Mutating a minibinder against a four helix bundle protein

The target was a four helix bundle protein: MRNFRDLDIWKDARILVKEIYILTESLPENEKFGLISQINRCAISIPSNIAEGCAKSSNKDFCRFLEISLGSCYELETQLILCSDLEFISLEIAETKIIFIKNLERKIGSFINFLKKNNP

The starting binder was: QSEEEKIRARLLKKVAAAYDTEPSYEQRVEAFKRLIANSESEEERAFFEKYYAVALSDYEADERRKQ

The two are predicted to dock like this:
Amino acid sequence: MRNFRDLDIWKDARILVKEIYILTESLPENEKFGLISQINRCAISIPSNIAEGCAKSSNKDFCRFLEISLGSCYELETQLILCSDLEFISLEIAETKIIFIKNLERKIGSFINFLKKNNP
Amino acid sequence: QSEEEKIRARLLKKVAAAYDTEPSYEQRVEAFKRLIANSESEEERAFFEKYYAVALSDYEADERRKQ
């Protein structure tokens, strides 16, 4: 039985959500509000879909939800690059968060491969 | 790839190591203090100081949430 609370990818995704909210709380609201909302929602979807995948009866369905989480990682990475392009955040801020996101992407990808190899 | 790009890539690898998923915000700040202290040039020091500022800002924001 899978306990999502024990998964390193879920624990890391929780940390990422905190990191992103700290970042978006520092941004001026009036010109950036729509993007802030999208970024925060995207960050939340990452641990949410990992946890939902754990409830699935098959590794195939679990992998489908992990792939959704991985897609949200790519979306979040893109949104941070856009924030940097628009000069809403510094290059250094964007790079540090993207480093964290890429590490999580690698871990999710590795877990997907593990599940596919152990798909009875 | 220029020599400058190779140097930057090497320094960025050290930045990435400080952002291990297990370290606390305080540990990140301490890691950058060590990187700055061990810098061999003013260029290297200035590079790490930019990321130290990010780490310090994140730590201070986290401390404010505890208040």

All structures and outcomes here were predicted by computation, and none was measured.

The first candidate changed the binder's tyrosine 51 to asparagine and aspartate 62 to alanine, both in helix 3. Tyr51 had rested against target Glu92 and Thr96 and hydrogen-bonded to Glu95, while Asp62 had formed a salt bridge with target Lys18. The variant was predicted to be a far worse binder than the starting design, which remained the template, meaning the best design so far. No reliable binding pose emerged. Losing either the aromatic ring or the charge pair could have been responsible.

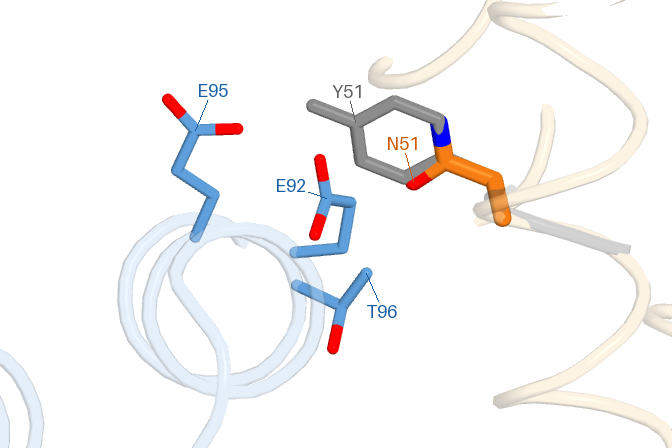
Tyrosine 51 to asparagine is overlaid on the template's pose, with the old side chain gray, the new one orange and target Glu92, Glu95 and Thr96 blue. Dashes in these pictures mark polar contacts in a single prediction; only those that persist from model to model count as bonds in the text.

The next candidate combined tyrosine 19 to serine, at a loop position touching target Thr96, with tyrosine 51 to arginine, facing target Glu92, Glu95 and Thr96. Bearing these mutations, the binder was predicted to bind far less strongly, and neither was kept. Its placement became uncertain. Arginine might seem suited to the glutamates, but its charge apparently could not offset removing two rings from around target Thr96.

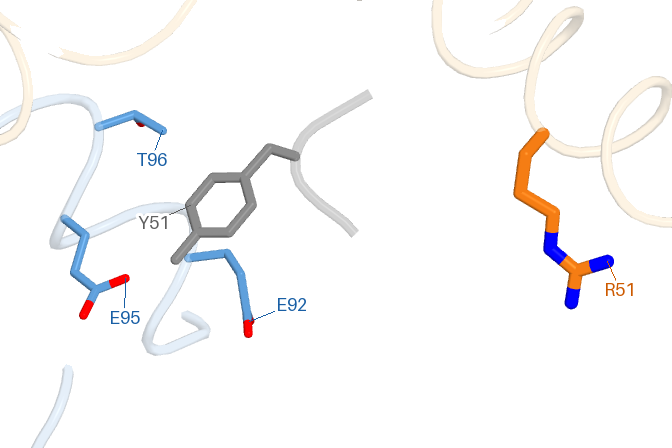
Tyrosine 51 to arginine is overlaid on the template's pose beside target Glu92, Glu95 and Thr96.

Valine 54 to tyrosine altered a helix 3 residue nestled against target Glu92 and Ile93. Compared with the template, this mutation was predicted to reduce affinity sharply, so valine stayed. The complex could not be modelled reliably, perhaps because a large ring did not fit where the compact valine had sat.

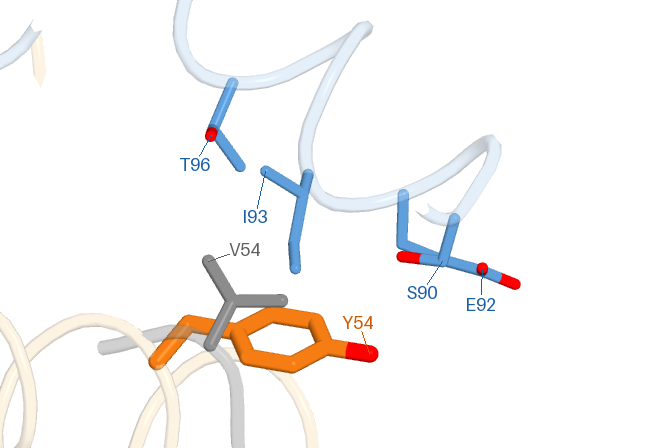
Valine 54 to tyrosine is shown with target Ser90, Glu92, Ile93 and Thr96.

Tyrosine 25 to aspartate came with lysine 50 to threonine. Tyr25, in helix 2, had lain against target Lys18 and Glu19, hydrogen-bonding to the latter, and Lys50, in helix 3, had touched target Glu92. The prediction flagged a possible large loss of affinity, and the template stood. There was no dependable pose to inspect. Aspartate may have repelled target Glu19, although shortening the lysine could also have mattered.

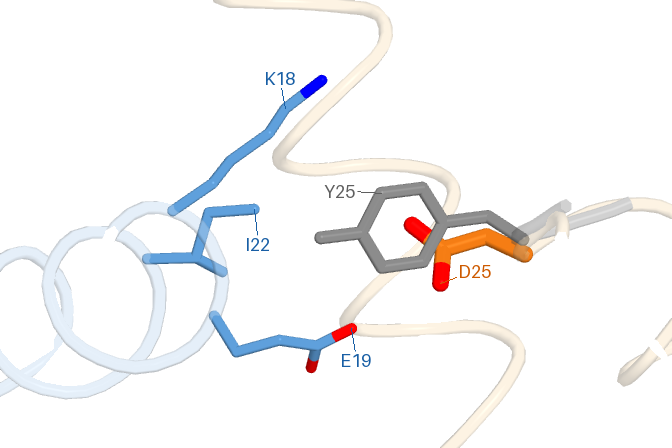
Tyrosine 25 to aspartate is overlaid on the template's pose beside target Lys18, Glu19 and Ile22.

Tyrosine 25 to arginine, made alone, replaced the same ring beside target Lys18 and Glu19. In silico, it lowered affinity, and it was discarded. The binding geometry was again unresolved. A positive charge could in principle pair with target Glu19, so the loss suggested that the ring's shape or its hydroxyl mattered more.

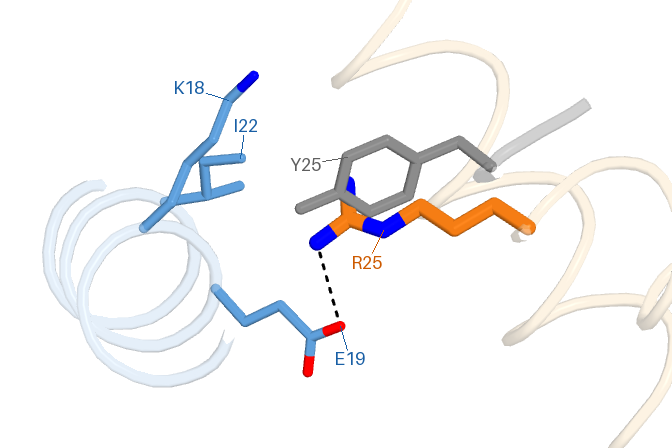
Tyrosine 25 to arginine is shown with target Lys18, Glu19 and Ile22.

Aspartate 58 to glutamate lengthened a helix 3 side chain that had formed a salt bridge with target Lys97 while lying near the like charge of target Glu19. This variant was predicted to be a better binder and became the template. Glu58 kept the bridge and, in this model, no longer crowded Glu19, while binder Tyr25 gained contact with target Ile22. The extra methylene probably gave the carboxylate more freedom to settle between the two target charges.

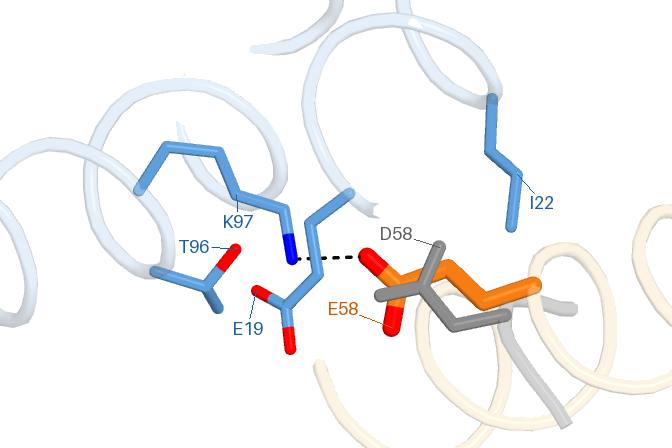
Aspartate 58 to glutamate is shown with target Glu19, Ile22, Thr96 and Lys97.

Further along helix 3, aspartate 62 to leucine was paired with arginine 65 to tyrosine. Asp62 had formed a salt bridge with target Lys18, and Arg65 had formed one with target Glu25 while touching Ile22. With these mutations, the binder was expected to bind less strongly, and both were dropped. Leu62 met target Ile22 and Tyr65 leaned on target Glu25, but this packing apparently did not repay the lost salt bridges.

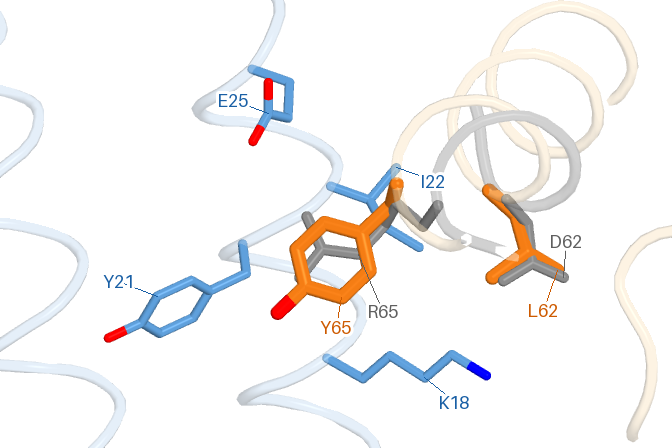
Arginine 65 to tyrosine and aspartate 62 to leucine are shown with target Lys18, Tyr21, Ile22 and Glu25.

Alanine 61 to lysine extended a helix 3 residue that had only grazed target Ile22 and Glu25. Relative to the template, it was predicted to leave affinity about the same, and it was not adopted. Lys61 lay against target Ile22 and hydrogen-bonded to Ser26. The cost of ordering a flexible side chain may have cancelled the benefit of those contacts.

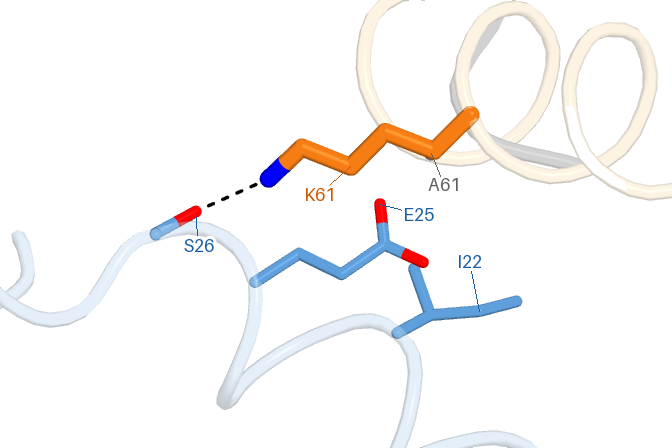
Alanine 61 to lysine is shown with target Ile22, Glu25 and Ser26.

Another candidate joined tyrosine 25 to proline with tyrosine 51 to phenylalanine. In the template, Tyr25 touched target Ile22, and Tyr51 still met target Glu92 and Thr96 and hydrogen-bonded to Glu95. Modelling flagged a possible steep drop in affinity, so both tyrosines stayed. No trustworthy pose was found. Proline could have distorted helix 2, and phenylalanine lacks the hydrogen-bonding hydroxyl, but the two effects could not be separated.

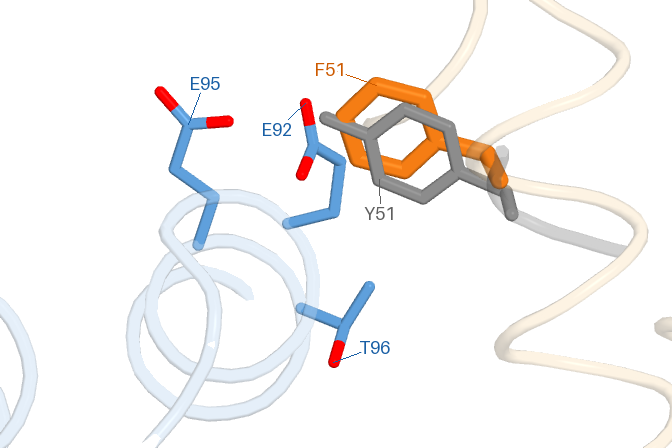
Tyrosine 51 to phenylalanine is shown with target Glu92, Glu95 and Thr96.

Threonine 21 to alanine and proline 23 to tyrosine changed two binder loop residues that had no consistent contact with the target. By computation, the pair raised affinity, and both joined Glu58 in the template. Ala21 now rested on target Phe100, whereas Tyr23 found no lasting partner. A small nonpolar side chain may have suited the target's ring, or removing proline may have let the loop settle closer.

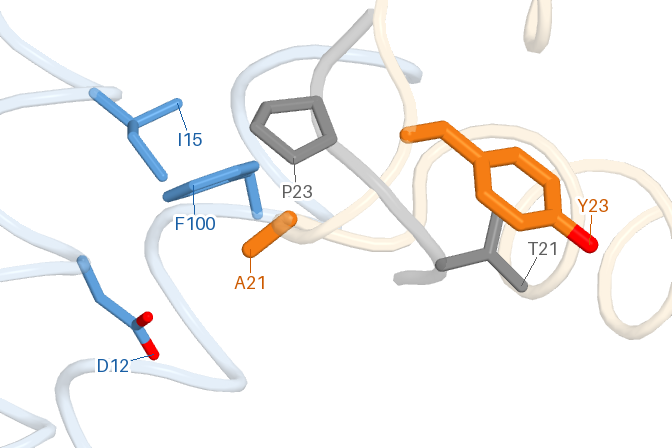
Threonine 21 to alanine and proline 23 to tyrosine are shown with target Asp12, Ile15 and Phe100, with the old binder overlaid on the new pose.

Tyrosine 25 to lysine replaced a ring that now lay across target Lys18, Glu19 and Ile22 and hydrogen-bonded to Glu19. The variant was modelled as a far worse binder than the template and was set aside. Lys25 formed a salt bridge with target Glu19, but binder Arg28 lost its own bridge to that residue, along with its proximity to the like-charged target Lys97. The lysine seemed merely to exchange one charge pair for another while sacrificing the ring's packing.

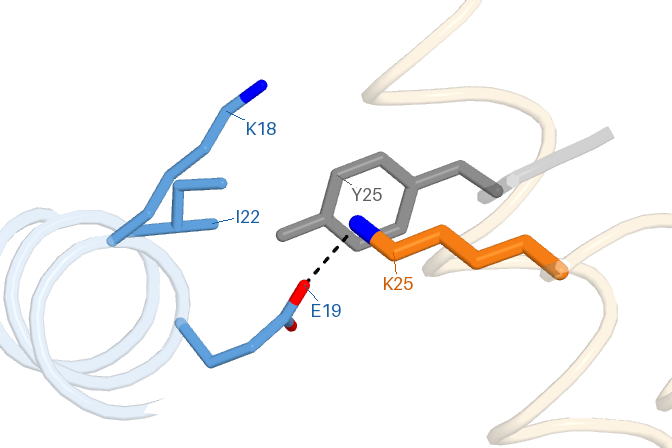
Tyrosine 25 to lysine is shown with target Lys18, Glu19 and Ile22.

Leucine 12 to proline was tried with arginine 28 to methionine. Leu12, in helix 1, had brushed target Glu95 and Ile99, and Arg28, in helix 2, had paired with target Glu19 near Lys97. Carrying both mutations, the binder was predicted to bind much more weakly, and the template was retained. The candidate could not be placed with confidence. Proline may have broken helix 1, and methionine could not have supplied the salt bridge.

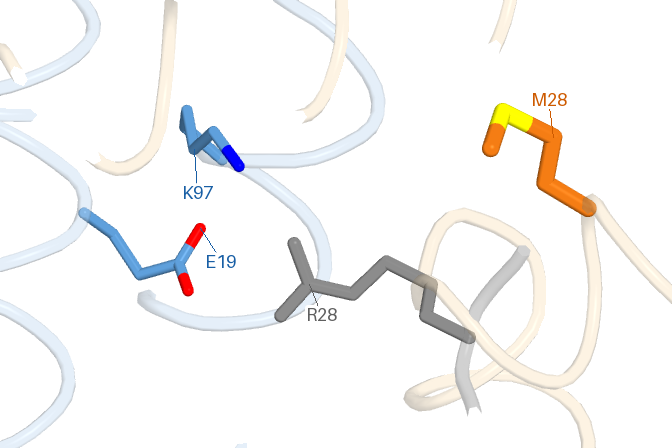
Arginine 28 to methionine is overlaid on the template's pose beside target Glu19 and Lys97.

Alanine 17 to glutamate, in helix 1, and alanine 31 to tyrosine, in helix 2, changed positions without persistent target contacts. Compared with the template, the pair was predicted to enhance affinity, and both were carried forward. Neither new side chain engaged the target steadily. Elsewhere, binder Tyr19 gained packing against target Ile99 and a backbone hydrogen bond to Asn103, while binder Tyr25 lost contact with target Lys18. No direct contact explained the gain, though a shift in the binder's loop was plausible.

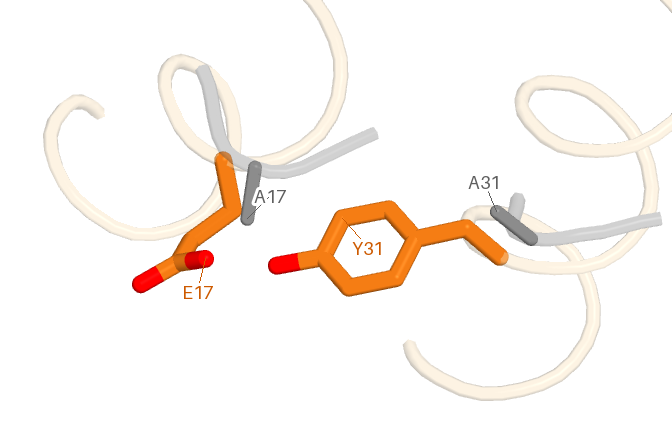
Alanine 17 to glutamate and alanine 31 to tyrosine are shown with no target residue near enough to draw.

Alanine 9 to lysine accompanied tyrosine 51 to isoleucine. Ala9, in helix 1, had no regular target partner, while Tyr51 still engaged target Glu92, Glu95 and Thr96. The prediction pointed to a possible large affinity loss, and the pair was rejected. Lys9 made no stable contact, and Ile51 touched target Glu92 and Thr96 without the hydrogen bond to Glu95. Binder Val15 replaced Ala16 against target Ile99, and binder Ala21 left target Phe100, suggesting that the binder had slipped.

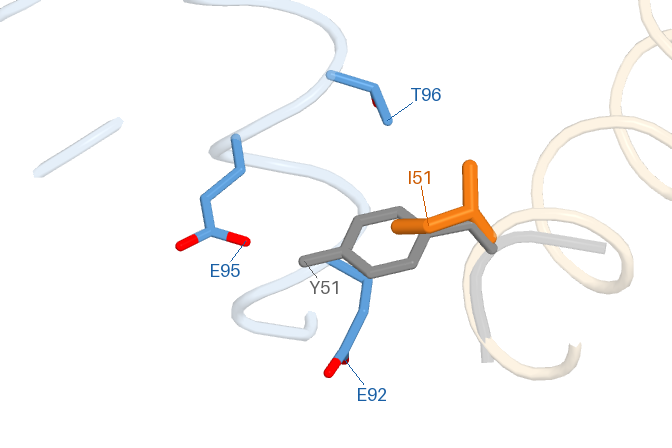
Tyrosine 51 to isoleucine is shown with target Glu92, Glu95 and Thr96.

Alanine 9 to lysine was then made alone, at the same position outside the interface. In silico, affinity was essentially unaltered, and the template kept alanine. Lys9 again found no target partner. This implicated tyrosine 51 to isoleucine in the preceding loss, probably through removal of the ring and its hydrogen bond.

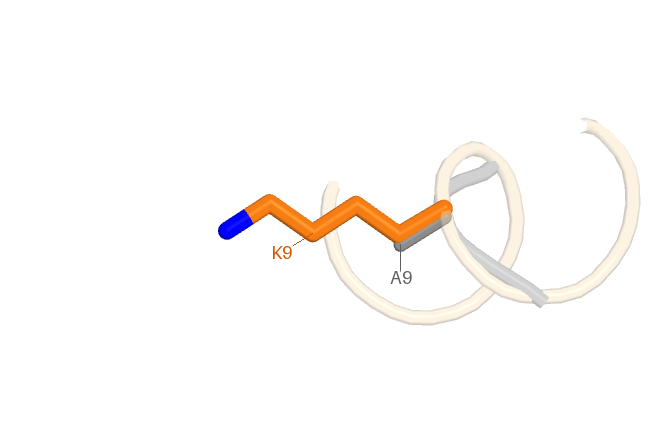
Alanine 9 to lysine is shown with no target residue near enough to draw.

Tyrosine 19 to lysine was combined with tyrosine 25 to threonine. Tyr19 had covered target Thr96 and Ile99 and made a backbone hydrogen bond to Asn103, while Tyr25 had met target Glu19 and Ile22, hydrogen-bonding to the glutamate. This variant was predicted to be a far worse binder and was not kept. Its pose was uncertain, plausibly because neither replacement offered the broad, flat surface of a ring.

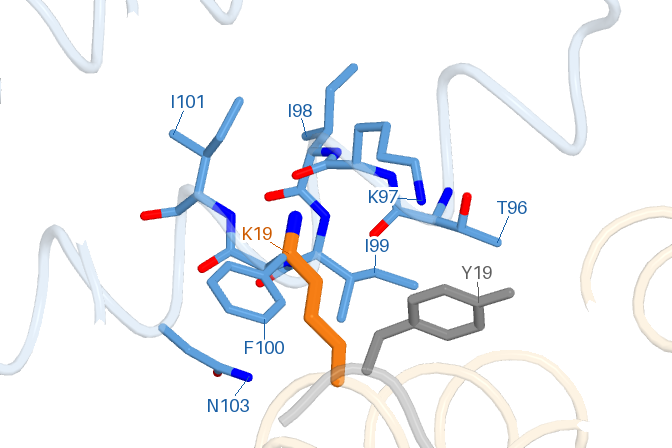
Tyrosine 19 to lysine is overlaid on the template's pose near target Thr96, Ile99, Phe100 and Asn103.

The best design overall carried alanine 17 to glutamate, threonine 21 to alanine, proline 23 to tyrosine, alanine 31 to tyrosine and aspartate 58 to glutamate. It was predicted to bind far better than the starting design, with a confidently modelled interface.

Its sequence was: QSEEEKIRARLLKKVAEAYDAEYSYEQRVEYFKRLIANSESEEERAFFEKYYAVALSEYEADERRKQ

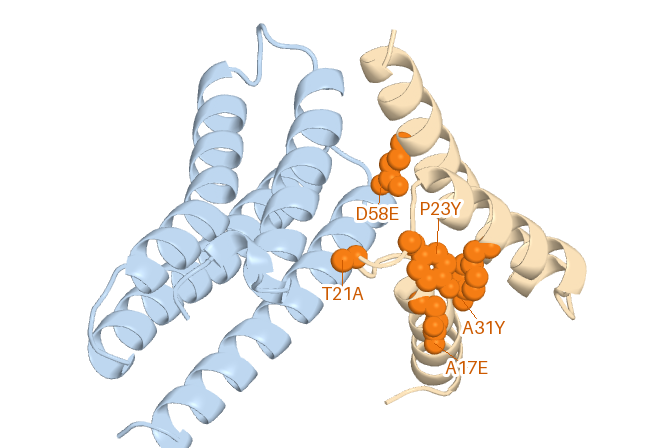
The whole final complex is shown with the target pale blue, the binder pale orange and the side chains that differ from the start as orange spheres.

Against this target, the predictions favored tyrosines that both packed and hydrogen-bonded: binder Tyr25 at target Glu19 and Ile22, and binder Tyr51 at target Glu92, Glu95 and Thr96. Every candidate that replaced either fared worse. Binder Tyr19, over target Thr96 and Ile99, also appeared worth keeping, although it was never mutated alone. Compact nonpolar side chains seemed to suit binder position 54, against target Glu92 and Ile93, and positions 16 and 21, against target Ile99 and Phe100.

Around this packing, the predictions favored complementary charges, with binder Arg8, Arg28, Glu58, Asp62 and Arg65 pairing with target Glu95, Glu19, Lys97, Lys18 and Glu25, respectively. Glutamate was preferred to aspartate at position 58, even though it lay near target Glu19 again in the final model. The predictions argued against trading the interface tyrosines for charged or smaller residues, placing a bulky ring at position 54, exchanging the salt bridges of helix 3 for packing and, less certainly, putting proline into the helices.